The target was a DUF7574 domain-containing protein, possibly just one domain of it, and the binder was an 83-residue helical minibinder.

Target sequence: MAAFTKYDHSTGSYKAVPGTEDFIEVDVADTGGYSWSAFGVYFSPSARRYFWLSDSGCSCYSYGEYVASIEDFENGSREDALRAAKAEVTVPTKEDRWGDYFTQDQRDRILAAIRNFDEAAAAKEATK

Starting binder sequence: MSPAQRYLTRLFLREFAEAERRLVAKHRDDINEEIIYGFAKGFAGGFLHLNLKKGFSERDVREVLEALVDRKERDVLRKYLGQ

Predicted complex (target, then binder):
């Protein structure tokens, strides 16, 4: 388990986002670099729900930087998370000069990760 | 140009200046060419996406980007790297 962290401009450091302390990372698709797109999916054992965040930016902005609390994540069932990943982790048929593009491998991996995530194992690990 | 393009140009220049301030604040000690290239590309991509969602035509938004992005990128390179 590890809280979601974001860059905090007021302190110049990374800070944990309130309410995310029990997050277990399911998968993160990230194009990387200084021009980027990312989609992260997490599971909360205490809420028994999936949380996800789709974001994009530049070297001036970090993934999730404007997230204030767990309430700023989309959330739902495994099916809801799967639907969101299918919609957001897209592999374009044509490149764009200013686009950031996930690969087919990244898309396949995150969909499989959500589909196969073992909630029972996660809940058991959280109680240790 | 069209009234939409005049608006988008003003918006671009204002938003780019603000994003540049954030860039410098974050990368004061490590700014380099790749950071600036990613800044310009990421800003342009976000500008495109946001204004298409607002209902501006793709042609108008892309023409503004083609007119401004490279020039502004060069300005930033010159300003912070002396190029």
């Amino acid at each position: 388990m590890a809280a979601f962290t974001k860059y905090d401009h007021s302190t110049g450091s990374y800070k944990a986002v309130p309410g995310t302390e029990d997050f277990i990372e399911v998968d993160v698709a990230d194009t990387g670099g200084y021009s980027w797109s990312a989609f992260g999916v997490y599971f909360s054992p205490s809420a028994r729900r999936y949380f996800w965040l789709s974001d994009s930016g530049c070297s001036c902005y970090s993934y999730g930087e404007y997230v204030a609390s767990i309430e700023d994540f989309e959330n739902g069932s495994r099916e809801d998370a799967l639907r969101a990943a299918k919609a957001e982790v897209t592999v374009p048929t044509k490149e764009d000069r200013w686009g950031d593009y996930f690969t087919q491998d990244q898309r396949d991996r995150i969909l499989a990760a959500i589909r196969n995530f073992d909630e029972a194992a996660a809940a058991k690990e959280a109680t240790k | 140009m069209s009234p939409a393009q005049r608006y988008l140009t003003r918006l671009f220049l204002r938003e780019f200046a603000e994003a540049e301030r954030r860039l410098v604040a974050k990368h004061r000690d490590d700014i380099n060419e790749e950071i600036i290239y990613g800044f310009a590309k990421g800003f342009a991509g976000g500008f495109l996406h946001l204004n298409l969602k607002k209902g501006f035509s793709e042609r108008d938004v892309r023409e503004v980007l083609e007119a401004l992005v490279d020039r502004k990128e060069r300005d930033v390179l010159r300003k912070y790297l002396g190029q």

The target's site combined strand residues S35 to S37 and S54 to C58 with loop residues including H9, Y34, S59 to Y61, E65, Y66 and D96 to Y101. All structures and outcomes here came from model predictions, with nothing measured experimentally. Each candidate was built on the best design so far, called the template, and compared with it.

## Candidate 1: G38K and L65I

Under the G38K and L65I variant, interaction with the target was predicted to be disfavoured. In helix 2, G38 had grazed target Y34, S35, C58 and S59, while L65 in helix 3 rested against target W98. The candidate had no reliable pose. Lysine may have crowded a close approach, or branched isoleucine may have fitted the tryptophan poorly.

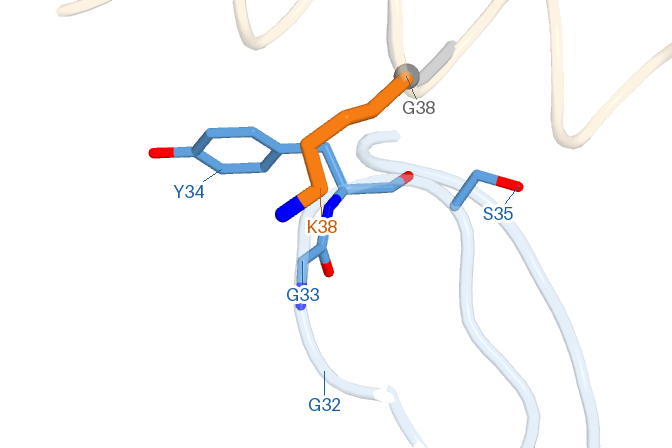
G38K overlaid on the earlier pose near target Y34 and S35, with the old side chain gray, the new one orange and target residues blue. The close-ups each come from a single predicted structure, whose polar contacts are dashed; the text goes by what most predictions agree on, which may be fewer bonds.

## Candidate 2: G45M and K53R

Following G45M and K53R, predicted binding was enhanced. G45 in helix 2 had only brushed target W98, whereas M45 packed against W98 and Y101 and made a backbone hydrogen bond to target S56. A flexible, nonpolar side chain plausibly suited those rings. R53 lightly touched target S54 and Y66, where lysine had held no steady contact.

The pose also shifted: binder G42 and H49 gained hydrogen bonds to the backbone of target C58 and S54, respectively, while binder R22 lost its bond to target Y66. Neither replacement could take sole credit, and both entered the template.

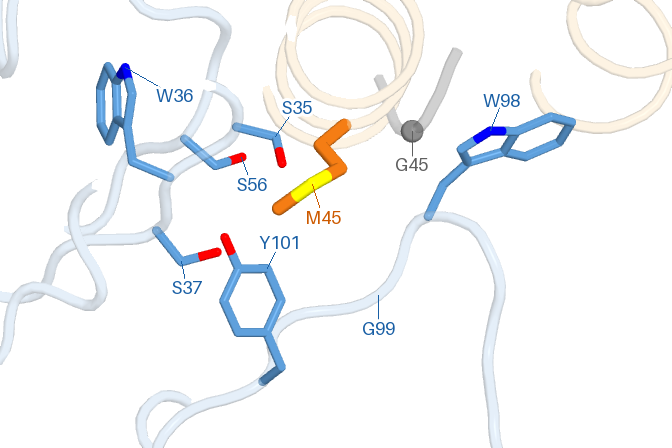
G45M beside target S56, W98 and Y101.

## Candidate 3: R22F and R62Q

The R22F and R62Q mutant was classified as strongly affinity-reducing in the prediction. R22 in helix 1 had hydrogen-bonded to target H9 and formed a salt bridge with target E65, and R62 in helix 3 had paired with target D96. No dependable pose emerged, probably because neutral side chains could not replace those charge pairs.

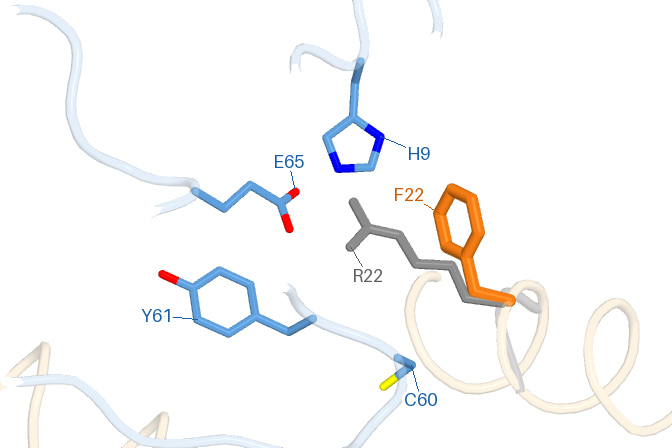
R22F overlaid on the earlier pose near target H9, C60 and E65.

## Candidate 4: I35T and R53F

With I35T and R53F included, the binder was expected to underperform the template badly. I35 in helix 2 had packed against target Y34, and R53 had skimmed target S54 and Y66. The complex could not be placed with confidence. Threonine offered the tyrosine less nonpolar surface, and phenylalanine removed a charge, so either could have contributed.

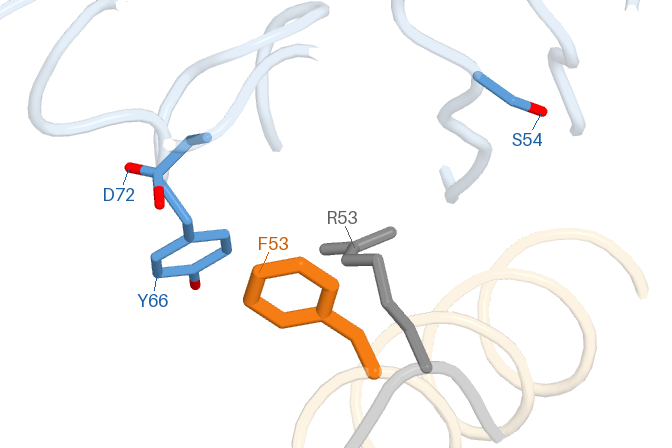
R53F near target S54, Y66 and D72.

## Candidate 5: L23F and G42R

Had the binder taken on L23F and G42R, the predicted result would have been a large loss of binding. L23 in helix 1 had just reached target C60, while G42 shared a backbone-to-backbone hydrogen bond with target C58. Backbones that close leave little room for arginine, which may explain the lack of a credible pose, although the bulkier F23 could also have interfered.

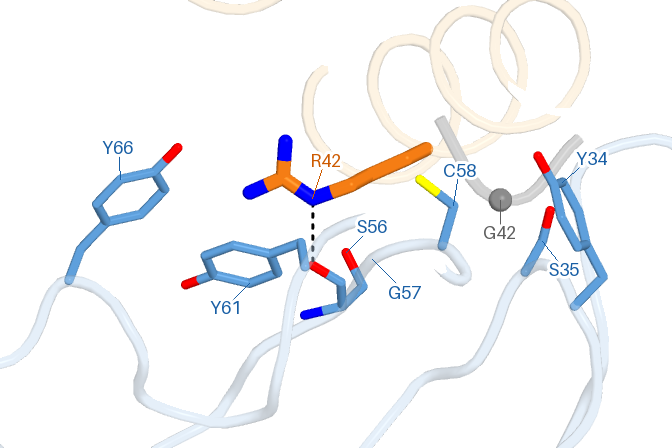
G42R among target S35, G57, C58 and Y61.

## Candidate 6: M45A and H49R

With M45A and H49R, the binder appeared in the model to bind far less tightly. M45 had covered target W98 and Y101, and H49, a helical turn further along, had lain against target S54 and D55. No trustworthy pose remained. Alanine presumably gave up the aromatic packing, while arginine may have fitted the strand poorly.

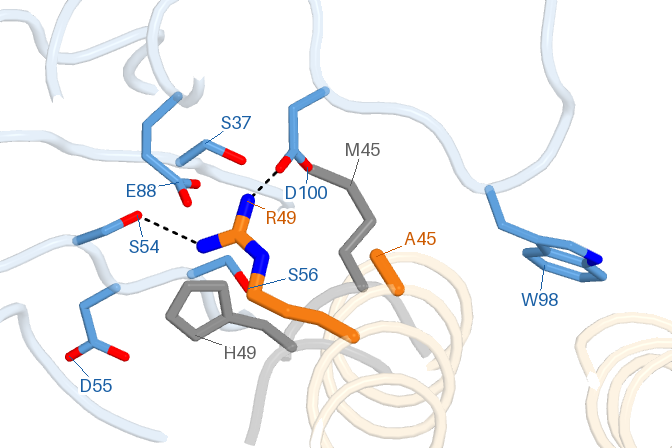
M45A and H49R near target S54, D55, W98 and D100.

## Candidate 7: H27W and D70Y

Under H27W and D70Y, the modelled interaction was strongly disfavoured. H27 in helix 1 had grazed target S59, whereas W27 hydrogen-bonded to its backbone and packed against target Y34. In helix 3, Y70 traded the aspartate's salt bridge with target R97 for a hydrogen bond and packing on R97 and W98. Binder R22 also let go of target H9, and G42 lost its bond to target C58. The added aromatic contacts apparently did not repay these losses.

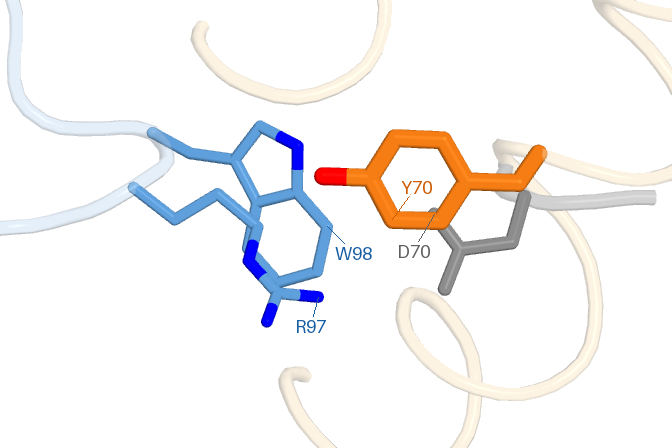
D70Y beside target R97 and W98.

## Candidate 8: L65Y and E66D

Following L65Y and E66D, computed binding was sharply reduced. Both original helix 3 residues had packed against target W98, and the candidate found no convincing pose. Tyrosine may have been too large for the leucine's space, while aspartate shortened the neighbouring side chain's reach.

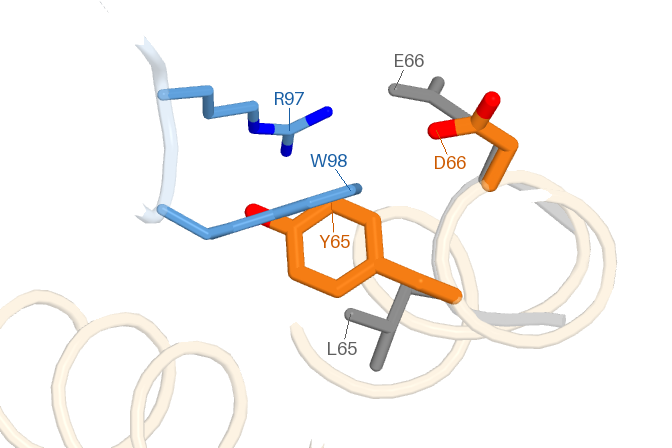
L65Y and E66D overlaid on the earlier pose near target R97 and W98.

## Candidate 9: A40M, H49K and E66D

The A40M, H49K and E66D mutant was classified as affinity-enhancing in the prediction. Like the histidine, K49 contacted target S54 and D55, but it also hydrogen-bonded to target S56 and formed a salt bridge with target D100. A flexible amine plausibly suited this patch of hydroxyls and acids.

Position 40 in helix 2 had no steady target contact before or after, D66 only brushed target W98, and binder L50 gained packing on target Y66. All three replacements were carried forward. K49 offered the clearest explanation, though it was not isolated, and the tolerance of D66 here cast suspicion on L65Y in candidate 8.

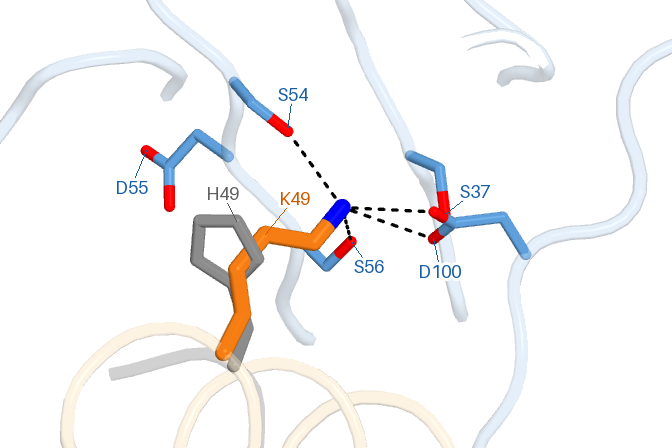
H49K beside target S54, D55, S56 and D100.

## Candidate 10: H27Q and A44V

With H27Q and A44V included, the binder was predicted to fall far short of the template. Q27 gave up the histidine's faint contacts with target Y34 and S59. V44 in helix 2 packed on target W98 as alanine had, but binder L65 lost that ring and R62 lost its salt bridge to target D96. New contacts from binder K41 to target W98 and binder E73 to target R97 did not compensate. Valine's extra bulk may have disturbed how helix 3 met this loop.

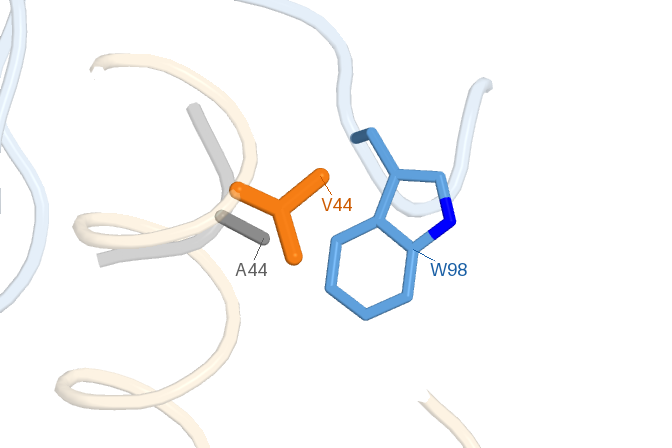
A44V against target W98.

## Candidate 11: N32T and N51S

Had the binder taken on N32T and N51S, the predicted result would have been an improvement in binding. Neither position, 32 in a loop or 51 in helix 2, touched the target steadily before or after. Binder D66 gained a hydrogen bond to target W98, while K49 and L50 lost packing on target S54 and Y66, respectively. The contacts did not clearly explain the gain. Both replacements joined the template.

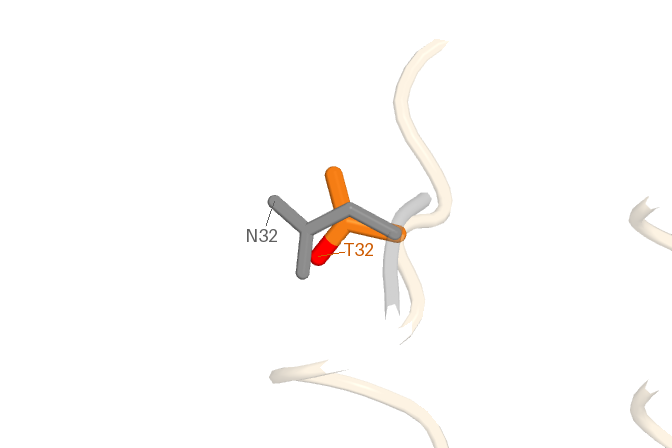
N32T, with no target residue close enough to be drawn.

## Candidate 12: L11E and K26I

With L11E and K26I, the modelled binder appeared to bind about as tightly. Position 11 in helix 1 had no steady target contact in either form. Further along that helix, I26 exchanged the lysine's hydrogen bond to the backbone of target S59 for packing on target C60, and binder L50 regained target Y66. The trade seemed roughly even, and the template stayed unchanged.

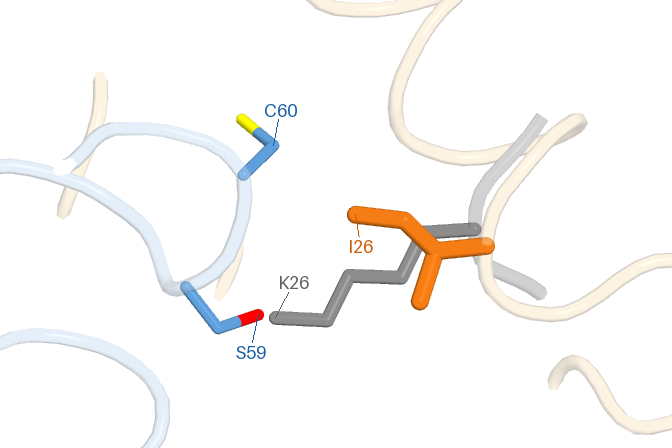
K26I near target S59 and C60.

## Candidate 13: G42S and R62H

Under G42S and R62H, interaction was predicted to be heavily disfavoured. G42 had sat close to target S35, G57 and C58, and R62 had paired with target D96. No reliable pose was found. Even serine may have been too large at 42, while the shorter, mostly neutral histidine was a poor substitute in a salt bridge.

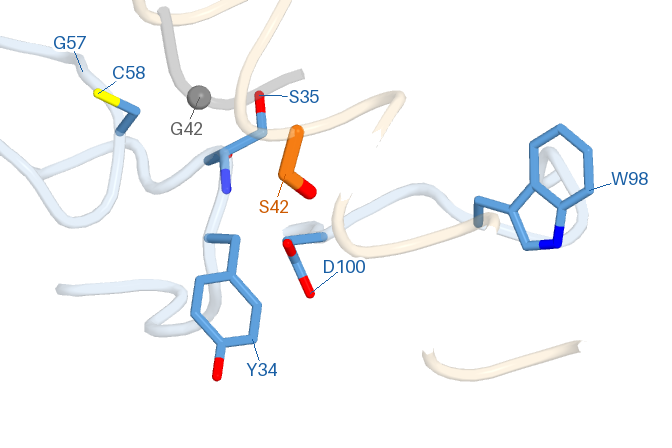
G42S near target S35, G57 and C58.

## Candidate 14: E34V and I35M

Following E34V and I35M, predicted binding was greatly reduced. Both original residues, early in helix 2, had packed against target Y34, and the candidate's placement became uncertain. Since both new side chains were nonpolar, shape may have mattered more to this ring than hydrophobicity alone.

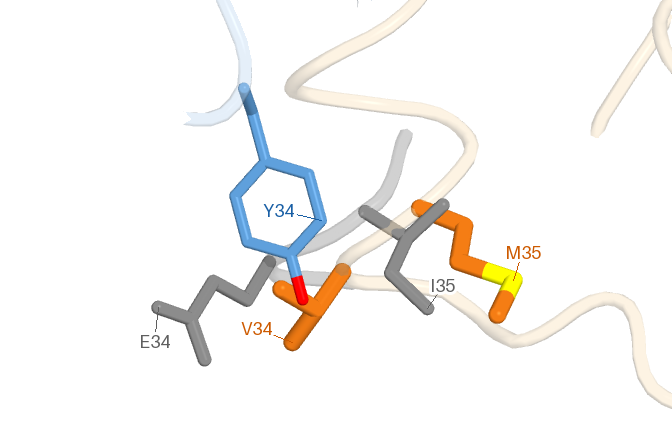
E34V and I35M beside target Y34.

## Candidate 15: K26R, E34L and I35L

The K26R, E34L and I35L mutant was classified as strongly affinity-reducing by the model. K26 had bonded to the backbone of target S59, while E34 and I35 rested on target Y34. No dependable pose resulted. Because position 26 had accepted isoleucine in candidate 12, the changes at the tyrosine seemed the likelier cause.

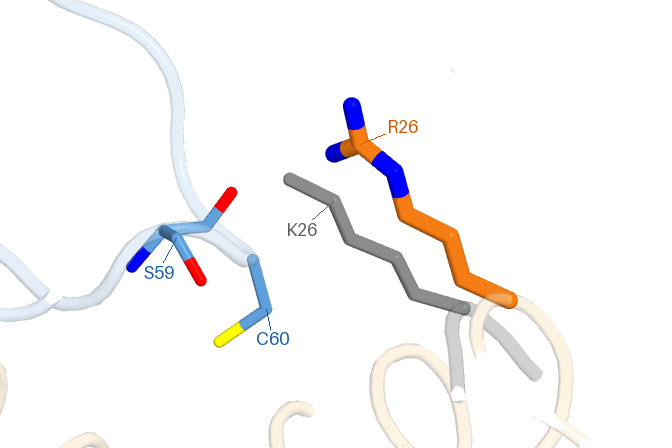
K26R overlaid on the earlier pose near target S59 and C60.

## Candidate 16: K41P and G46S

With K41P and G46S included, the binder was expected to trail the template by a wide margin. K41 had packed against target S35 and Y101, and G46 had skimmed target S56 and G57. The model could not settle on a pose. Proline probably distorted helix 2 as well as removing that packing, and serine may have crowded the strand.

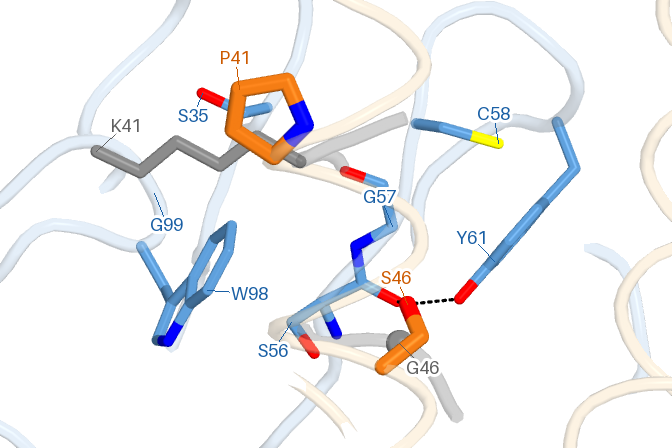
K41P and G46S near target S35, S56, G57 and W98.

## Candidate 17: I35R, A44Q and R53S

Had the binder taken on I35R, A44Q and R53S, the predicted result would have been a severe loss of binding. I35 and A44 had packed on target Y34 and W98, respectively. By now R53 bonded to the backbone of target S54, formed a salt bridge with target D55 and lay against target Y66. No credible pose survived, perhaps because long polar side chains replaced compact nonpolar ones and serine lacked arginine's reach and charge.

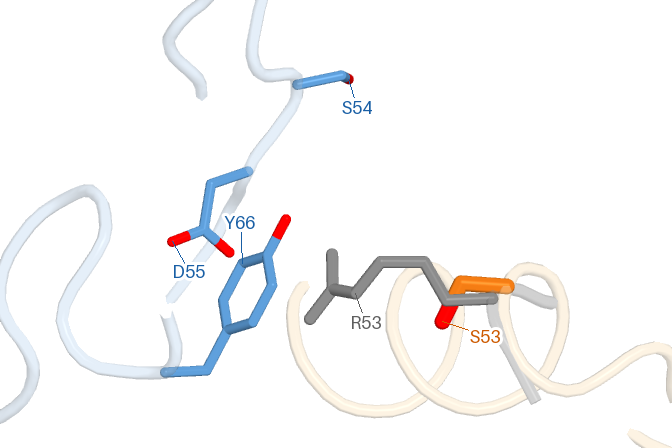
R53S overlaid on the earlier pose near target S54, D55 and Y66.

## What this target wanted

Candidate 11 was the best design overall, carrying N32T, A40M, G45M, H49K, N51S, K53R and E66D. Its predicted binding was far better than that of the starting design, and its interface was modelled with confidence.

Final binder sequence: MSPAQRYLTRLFLREFAEAERRLVAKHRDDITEEIIYGFMKGFAMGFLKLSLRKGFSERDVREVLDALVDRKERDVLRKYLGQ

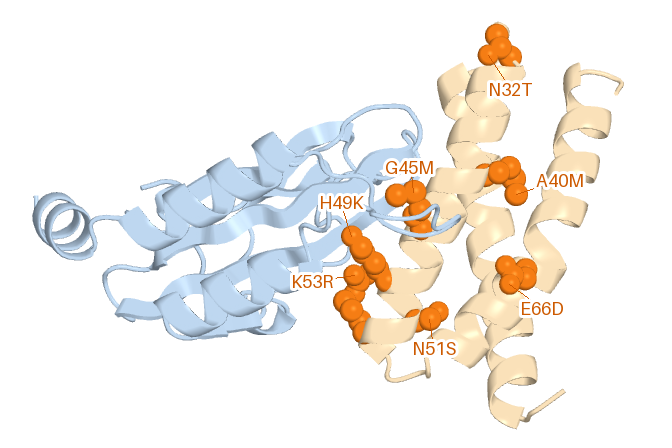
The final complex, with the target pale blue, the binder pale orange and side chains that differ from the start as orange spheres.

The predictions favoured a nonpolar cradle for target W98, built from binder A44, M45, L48, L65 and V69, with D66 adding a hydrogen bond. Binder E34 and I35 covered target Y34, F39 lay on target C58 and C60, and K41 rested on target S35 and Y101. Around this packing they favoured complementary charges: binder R22, K49, R53, R62 and D70 paired with target E65, D100, D55, D96 and R97, respectively. Position 26 accepted either lysine or isoleucine.

Since replacements were never tested singly, the warnings were inferences. The predictions argued against adding side chains at binder G38, G42 and G46, enlarging A44 or L65, reshaping the pair on target Y34, putting proline in helix 2, or giving up salt bridges, even in exchange for aromatic packing.